An antibody Fv against a HIT family protein

Our target was a histidine triad (HIT) family protein from Erysipelotrichaceae, or possibly one domain of it.

Here is the target sequence: MDCIFCEIANGNIPGKTIYENDEVRVILDINPVSYGHALVLPKTHCDSLLECSEKTRNAVFEAAQKVGRHMEDVLGCDGINVLTNIREGAGQTVNHFHVHLIPRYTKKQKPDQLILEFGENDPMDLDQIASELIIKD

And here is the starting Fv: VH: EVQLQQSGPELEKPGASVKISCMASGYTGDFEFDNWVKQSNGKSLEWIGNILPETPFKRYNQKFKDKATLTVDKSSSTAYMQLKSLTSEDSAVYYCARSEFTYYYPTPMEYWGQGTSVTVSS VL: DIVMTQSPATLSVTPGDRVSLSCRASQSIGKHLHWYQQKSHESPRLLIKYASKSVIPSRFSGSGSGSDFTLSINSVEPEDVGVYYCQNTYSVPATFGSGTKLEIK

Here is the predicted structure of the unmutated complex.
Amino acid sequence: MDCIFCEIANGNIPGKTIYENDEVRVILDINPVSYGHALVLPKTHCDSLLECSEKTRNAVFEAAQKVGRHMEDVLGCDGINVLTNIREGAGQTVNHFHVHLIPRYTKKQKPDQLILEFGENDPMDLDQIASELIIKD
Amino acid sequence: EVQLQQSGPELEKPGASVKISCMASGYTGDFEFDNWVKQSNGKSLEWIGNILPETPFKRYNQKFKDKATLTVDKSSSTAYMQLKSLTSEDSAVYYCARSEFTYYYPTPMEYWGQGTSVTVSS
Amino acid sequence: DIVMTQSPATLSVTPGDRVSLSCRASQSIGKHLHWYQQKSHESPRLLIKYASKSVIPSRFSGSGSGSDFTLSINSVEPEDVGVYYCQNTYSVPATFGSGTKLEIK
């Protein structure tokens, strides 16, 4: 299986590793949107959050929490965006589950170029949407 | 500056295989993709795939996954593309080209070889 | 696959004209759009990367983002004759447009 994030997570392609254990590798993004922008990569392949095992999901978010606390302590960021894209329509272009950790600097004390904009929609029928999406059991 | 020198023209019969070479000279830095592009009828360009020589990680356009095989010989700084089960539709000019390594996206092709003409007789 | 549609197919111009070549992607590709020039009997040559970043200081400029992109030639010269291709690199496969042939009247 030809997956670039598998190769990076398992050390076959070099990355700037900041944390590693048996299940994950955390690297710096080479096209960072903010100072310290990192990627949490599981070593076991799954396509997205929706396909990963409980073990992999837990390992990834345990690492994200540990590294996130470290970022606050070391970088002095004002917050952290935690992002994972599922499918091409949401911007996933590498089919390997990964979580972005994006430190934020609201006073511009370090580079931060993440821009989040939400458009406006006409009102939606939330009762109908809830009836469609409710999960039973 | 990187220079890419491809092997010469090929004339083949249907059903045969051909292997095109692309030798790099000059310094480009580590971790660059070698890409392959098909040009049909002197105009239509199609990206075939790429290979990262160090690993060698490969990506294929699904259209060519069963037609083309990408390999490298690190000792001679030469990339190869093999085309199998040739038909007249494989008659084209084939280019190798180098692009920058990145995680998320393919990247634009900054350096190109001179092209290799493959003609499959009918 | 992302389809790249170029127009016009052929553009006949007079030296000195300012011209624009259009490229449209079948979905948003951000700025992952590149322009190449191919002169007769030559390999393609990268002109513009990432929609607007010029590779060579020249009369060529690029604009656009999302799905609509334009290559502009400030003042056409006879040496600009050739075919111009746009290319998507938002995803695999990295698809090309069908090209715009630039001719001198």

The site combined a hydrophobic patch (helical I4, F5 and I8, strand residues I27 and L39, and loop residues I13, P14 and I30) with polar neighbors such as D29, N31, E88 and T93. The Fv approached it mainly through its VH loops. Numbering runs sequentially along each chain; binder residues carry VH or VL, and unprefixed residues are the target's. Every structure and binding outcome here was computed, not measured.

1. Due to VH F57L, the predicted interaction was severely undermined. The phenylalanine, in CDR-H2, had rested against D2, C3 and I4; with leucine, the complex could not be placed reliably. Leucine is also hydrophobic, so the ring's size or flat shape probably mattered.

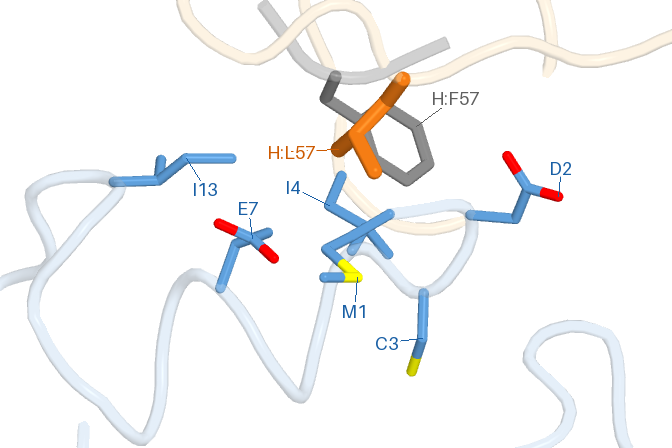
VH F57L near target D2, C3 and I4, with the old side chain gray, the new one orange and target residues blue. In every panel, a dashed line is a polar contact in that particular model; only those that persist from model to model count as bonds in the text.

2. With VH L52A and VH F101E installed, the candidate was predicted to be a far inferior binder. VH L52 had covered I13, and VH F101, in CDR-H3, had covered I4, I13 and I30. No dependable pose remained. Shrinking one side chain and charging the other may both have hurt on these isoleucines, but their effects could not be separated.

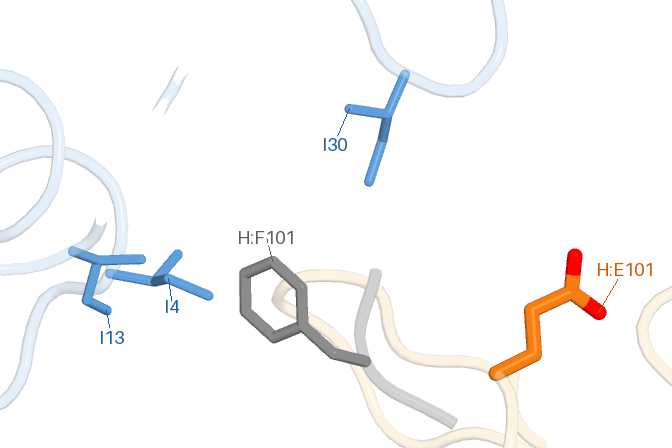
VH F101E, laid onto the earlier design's pose, near target I4, I13 and I30.

3. VH F31V, placed in the current lead, left predicted binding about where it was. The CDR-H1 phenylalanine had leaned on P14, whereas valine made no lasting contact. That ring was apparently dispensable.

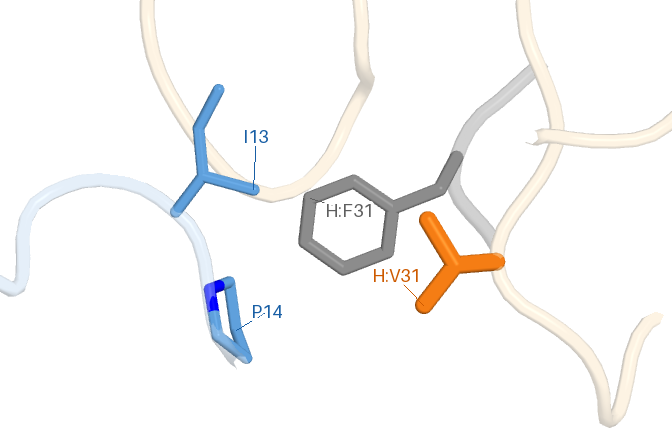
VH F31V beside target I13 and P14.

4. For VH K58R, the computed binding verdict was steady. Lysine had only grazed D2, and arginine formed a backbone-to-backbone hydrogen bond with M1. The swap kept the positive charge, and the new bond brought no evident benefit.

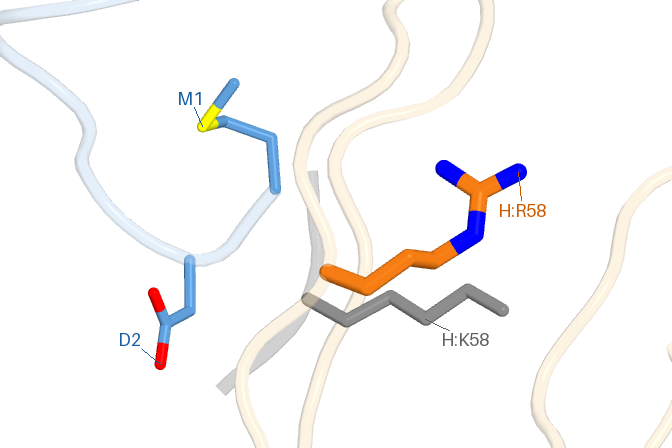
VH K58R beside target M1 and D2.

5. With VH L52I and VH F57N, the modelled binder held the target far less firmly. The old residues had covered I13 and the D2 to I4 stretch, respectively; the new pair gave no trustworthy arrangement. Given the first candidate, losing the ring could have been enough, leaving the isoleucine's effect unknown.

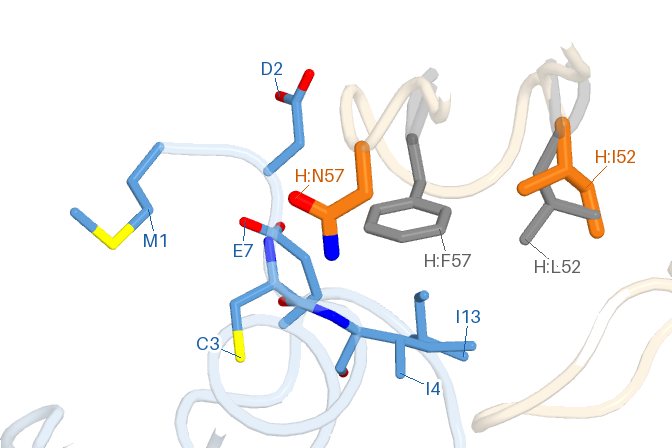
VH L52I and VH F57N, laid onto the earlier design's pose, near target D2, C3, I4 and I13.

6. Due to VH F57E, the computed interaction was badly weakened, and its geometry became uncertain. The swap removed the ring from D2, C3 and I4. A negative charge near D2 and E7 might have added repulsion, though neutral leucine had also fared badly.

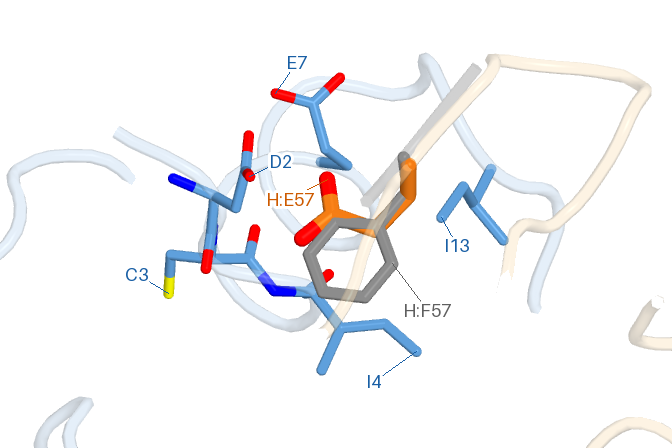
VH F57E near target D2, C3, I4 and E7.

7. With VL Y90F installed, the candidate was predicted to be an equivalent binder. This CDR-L3 tyrosine had brushed E88, G91 and T93, while phenylalanine brushed only T93. The hydroxyl seemed to contribute little.

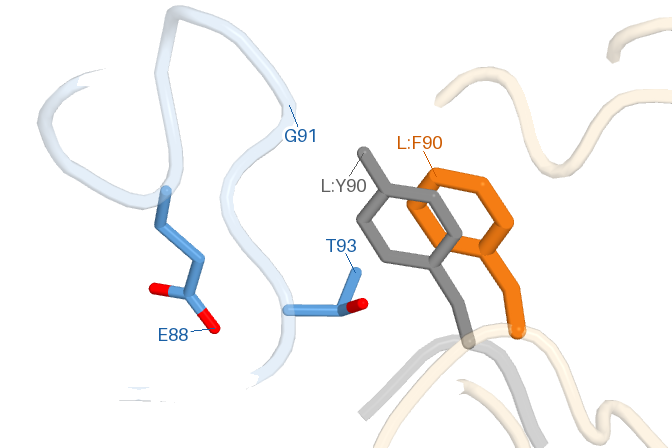
VL Y90F near target E88, G91 and T93.

8. VH F31E and VH R59F, placed together in the current lead, shifted predicted binding sharply for the worse. VH F31 had lain against P14 and VH R59 had skimmed I4; afterward, no convincing pose emerged. A carboxylate beside nonpolar P14 was a plausible cause, but so was replacing the arginine.

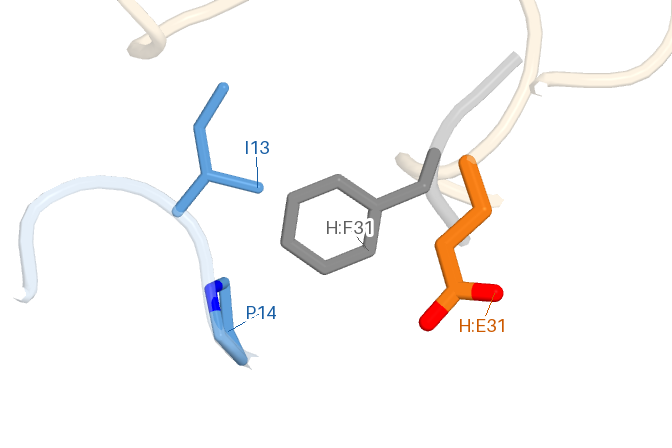
VH F31E, laid onto the earlier design's pose, beside target I13 and P14.

9. For VH F101L with VH T102D, the predicted binding verdict was improved, and this became the current lead. Leucine only grazed I4, I13 and I30, where phenylalanine had packed. Threonine had lightly touched I4, I30 and N31, whereas aspartate hydrogen-bonded to N31. Meanwhile, VH Y104 lost its backbone hydrogen bond to T93. Pairing a carboxylate with the N31 amide may have outweighed those losses, but neither swap was tested alone.

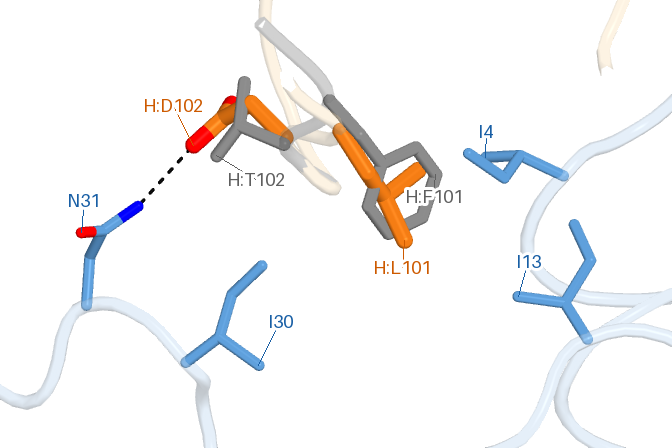
VH F101L and VH T102D among target I4, I13, I30 and N31.

10. With VH Y103S, the binder was predicted to hold the target much less firmly. The CDR-H3 tyrosine had nestled among F5, I8, I27 and I30, while serine made only glancing contacts. VH L101 gained packing on I13, and VH K58 lost a backbone hydrogen bond to D2. Serine probably left this hydrophobic pocket underfilled.

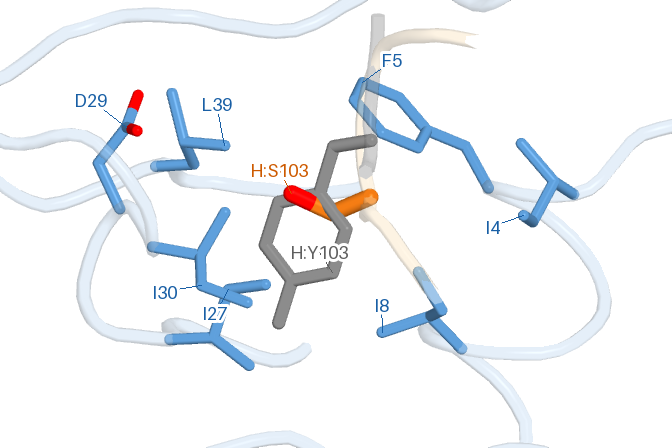
VH Y103S among target F5, I8, I27 and I30.

11. Due to VH F57T, the modelled interaction was heavily undermined. In the current lead, the ring spanned D2, C3, I4 and E7; threonine yielded no reliable placement. Hydrophobic, polar and charged replacements had now all fared badly, suggesting a need for a broad aromatic face.

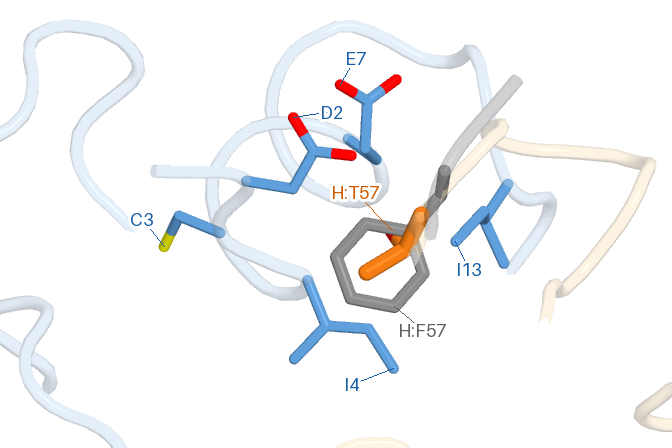
VH F57T, laid onto the earlier design's pose, near target D2, C3, I4 and E7.

12. With VH Y103F installed, the candidate was predicted to be an inferior binder. Phenylalanine kept the packing against F5, I8, I27 and I30, and added L39, so the contacts did not explain the decline. Together with the larger loss for serine, this suggested that both ring and hydroxyl mattered.

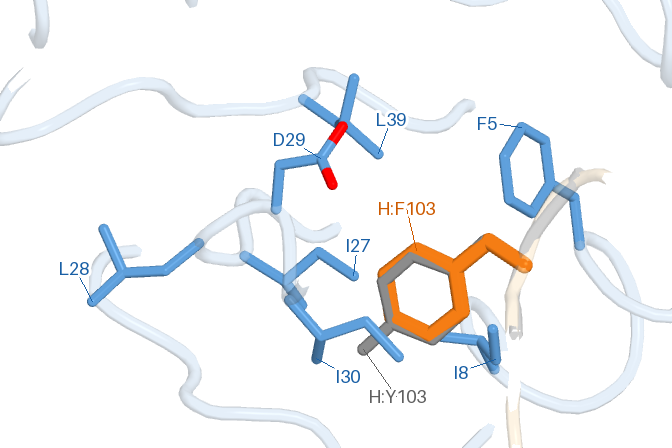
VH Y103F among target F5, I8, I27, I30 and L39.

13. VH P56S, placed in the current lead, left computed binding essentially unchanged. Proline had just reached D2, and serine had no persistent contact. CDR-H2 apparently did not need proline's rigidity here.

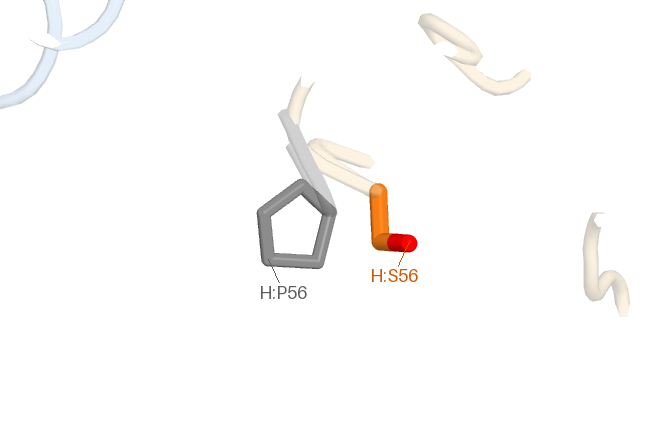
VH P56S, with no target residue close enough to be drawn.

14. For VH D102E, the predicted binding verdict was worse. Both acids hydrogen-bonded to N31, so the bond alone did not account for the difference. Glutamate's extra methylene may have made the fit more strained or more costly to hold still.

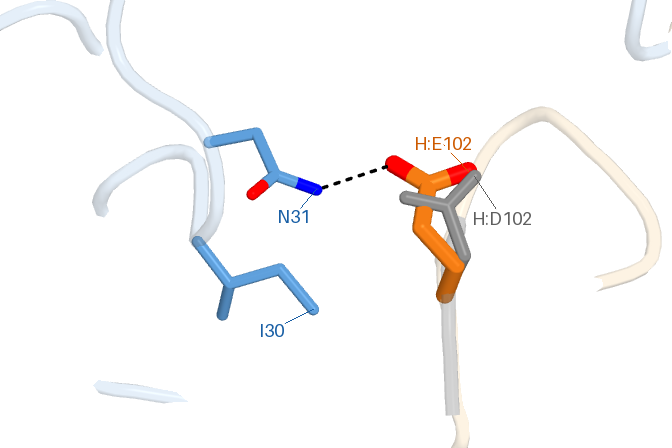
VH D102E beside target I30 and N31.

15. With VH F31L, the modelled binder held the target more firmly and became the current lead. Phenylalanine had by now been touching both I13 and P14. Leucine kept only P14, but VH F57 gained packing on I13 and VH L101 on I30. Perhaps leucine let its neighbors settle closer while still reaching P14, which the shorter valine had not held.

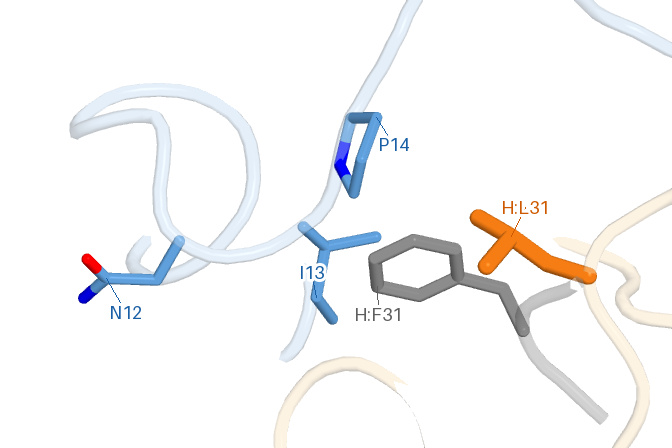
VH F31L beside target N12, I13 and P14.

16. Due to VH L31D, the predicted interaction was undermined. Aspartate gave up the P14 contact, and packing was also lost between VH L101 and I30 and between VH Y103 and D29. Since valine had missed P14 without penalty in an earlier design, charge beside this nonpolar surface was the likelier problem.

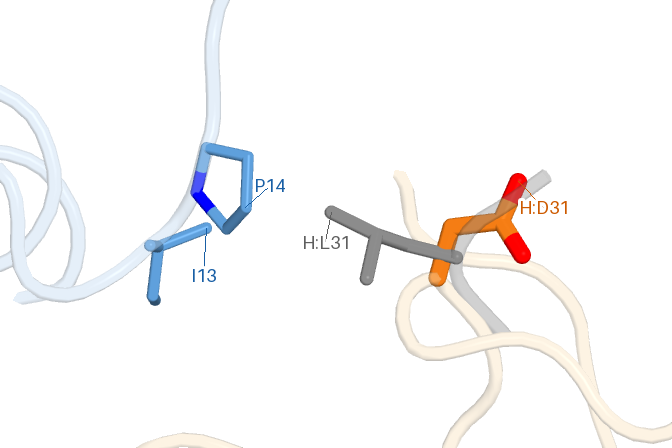
VH L31D beside target I13 and P14.

17. With VH Y104H installed, the candidate was predicted to be a superior binder and became the current lead. Tyrosine had packed against F5, D29 and H100 and hydrogen-bonded to D29. Histidine kept that bond, packed against L39 and restored the backbone bond to T93. VL Q27 gained a hydrogen bond to E88, and VL Y90 settled against T93. The smaller ring may have seated the Fv better, even though VH Y103 left L39 and VH D102 came close to the like-charged D29.

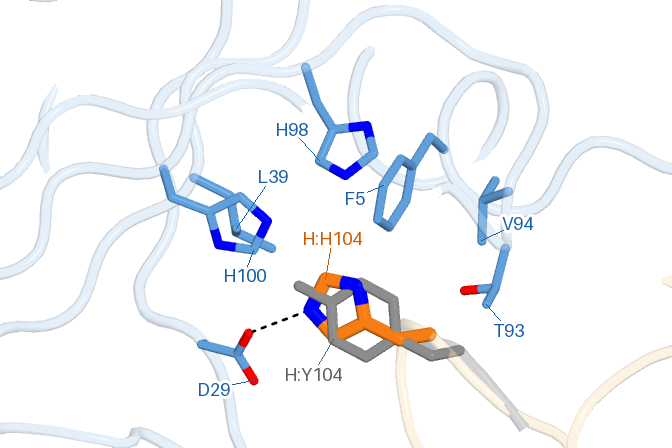
VH Y104H among target F5, D29, L39, T93 and H100.

That last candidate was the best overall, carrying VH F31L, F101L, T102D and Y104H. Its predicted binding was far better than the starting design's, and its interface was modelled with confidence.

Here is its sequence: VH: EVQLQQSGPELEKPGASVKISCMASGYTGDLEFDNWVKQSNGKSLEWIGNILPETPFKRYNQKFKDKATLTVDKSSSTAYMQLKSLTSEDSAVYYCARSELDYHYPTPMEYWGQGTSVTVSS VL: DIVMTQSPATLSVTPGDRVSLSCRASQSIGKHLHWYQQKSHESPRLLIKYASKSVIPSRFSGSGSGSDFTLSINSVEPEDVGVYYCQNTYSVPATFGSGTKLEIK

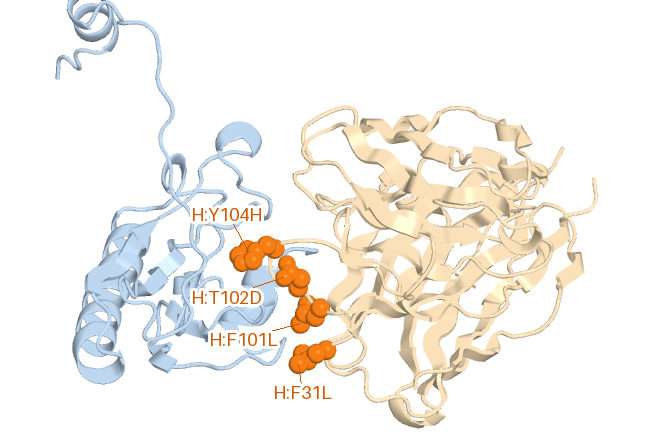
The final complex, with the target pale blue, the binder pale orange and side chains that differ from the start as orange spheres.

So what did this target want? Above all, the predictions favored two aromatic anchors: phenylalanine at VH 57, lying across D2, C3, I4, E7 and I13, and tyrosine at VH 103, among F5, I8, I27 and I30. Around them, they favored leucine at VH 31 against P14, and histidine at VH 104, bonding to D29 and, through its backbone, T93. Leucine at VH 101, on I30, and aspartate at VH 102, bonding to N31, were favored as a pair.

VH L52 and VH T55 on I13, VH Y105 on T93 and VL Q27 at E88 completed the interface, though none was varied alone. VH 56, VH 58 and VL 90 tolerated the swaps tried. The predictions argued against removing the ring at VH 57, shrinking VH 103 or dropping its hydroxyl, lengthening the acid at VH 102, and putting a negative charge at VH 31.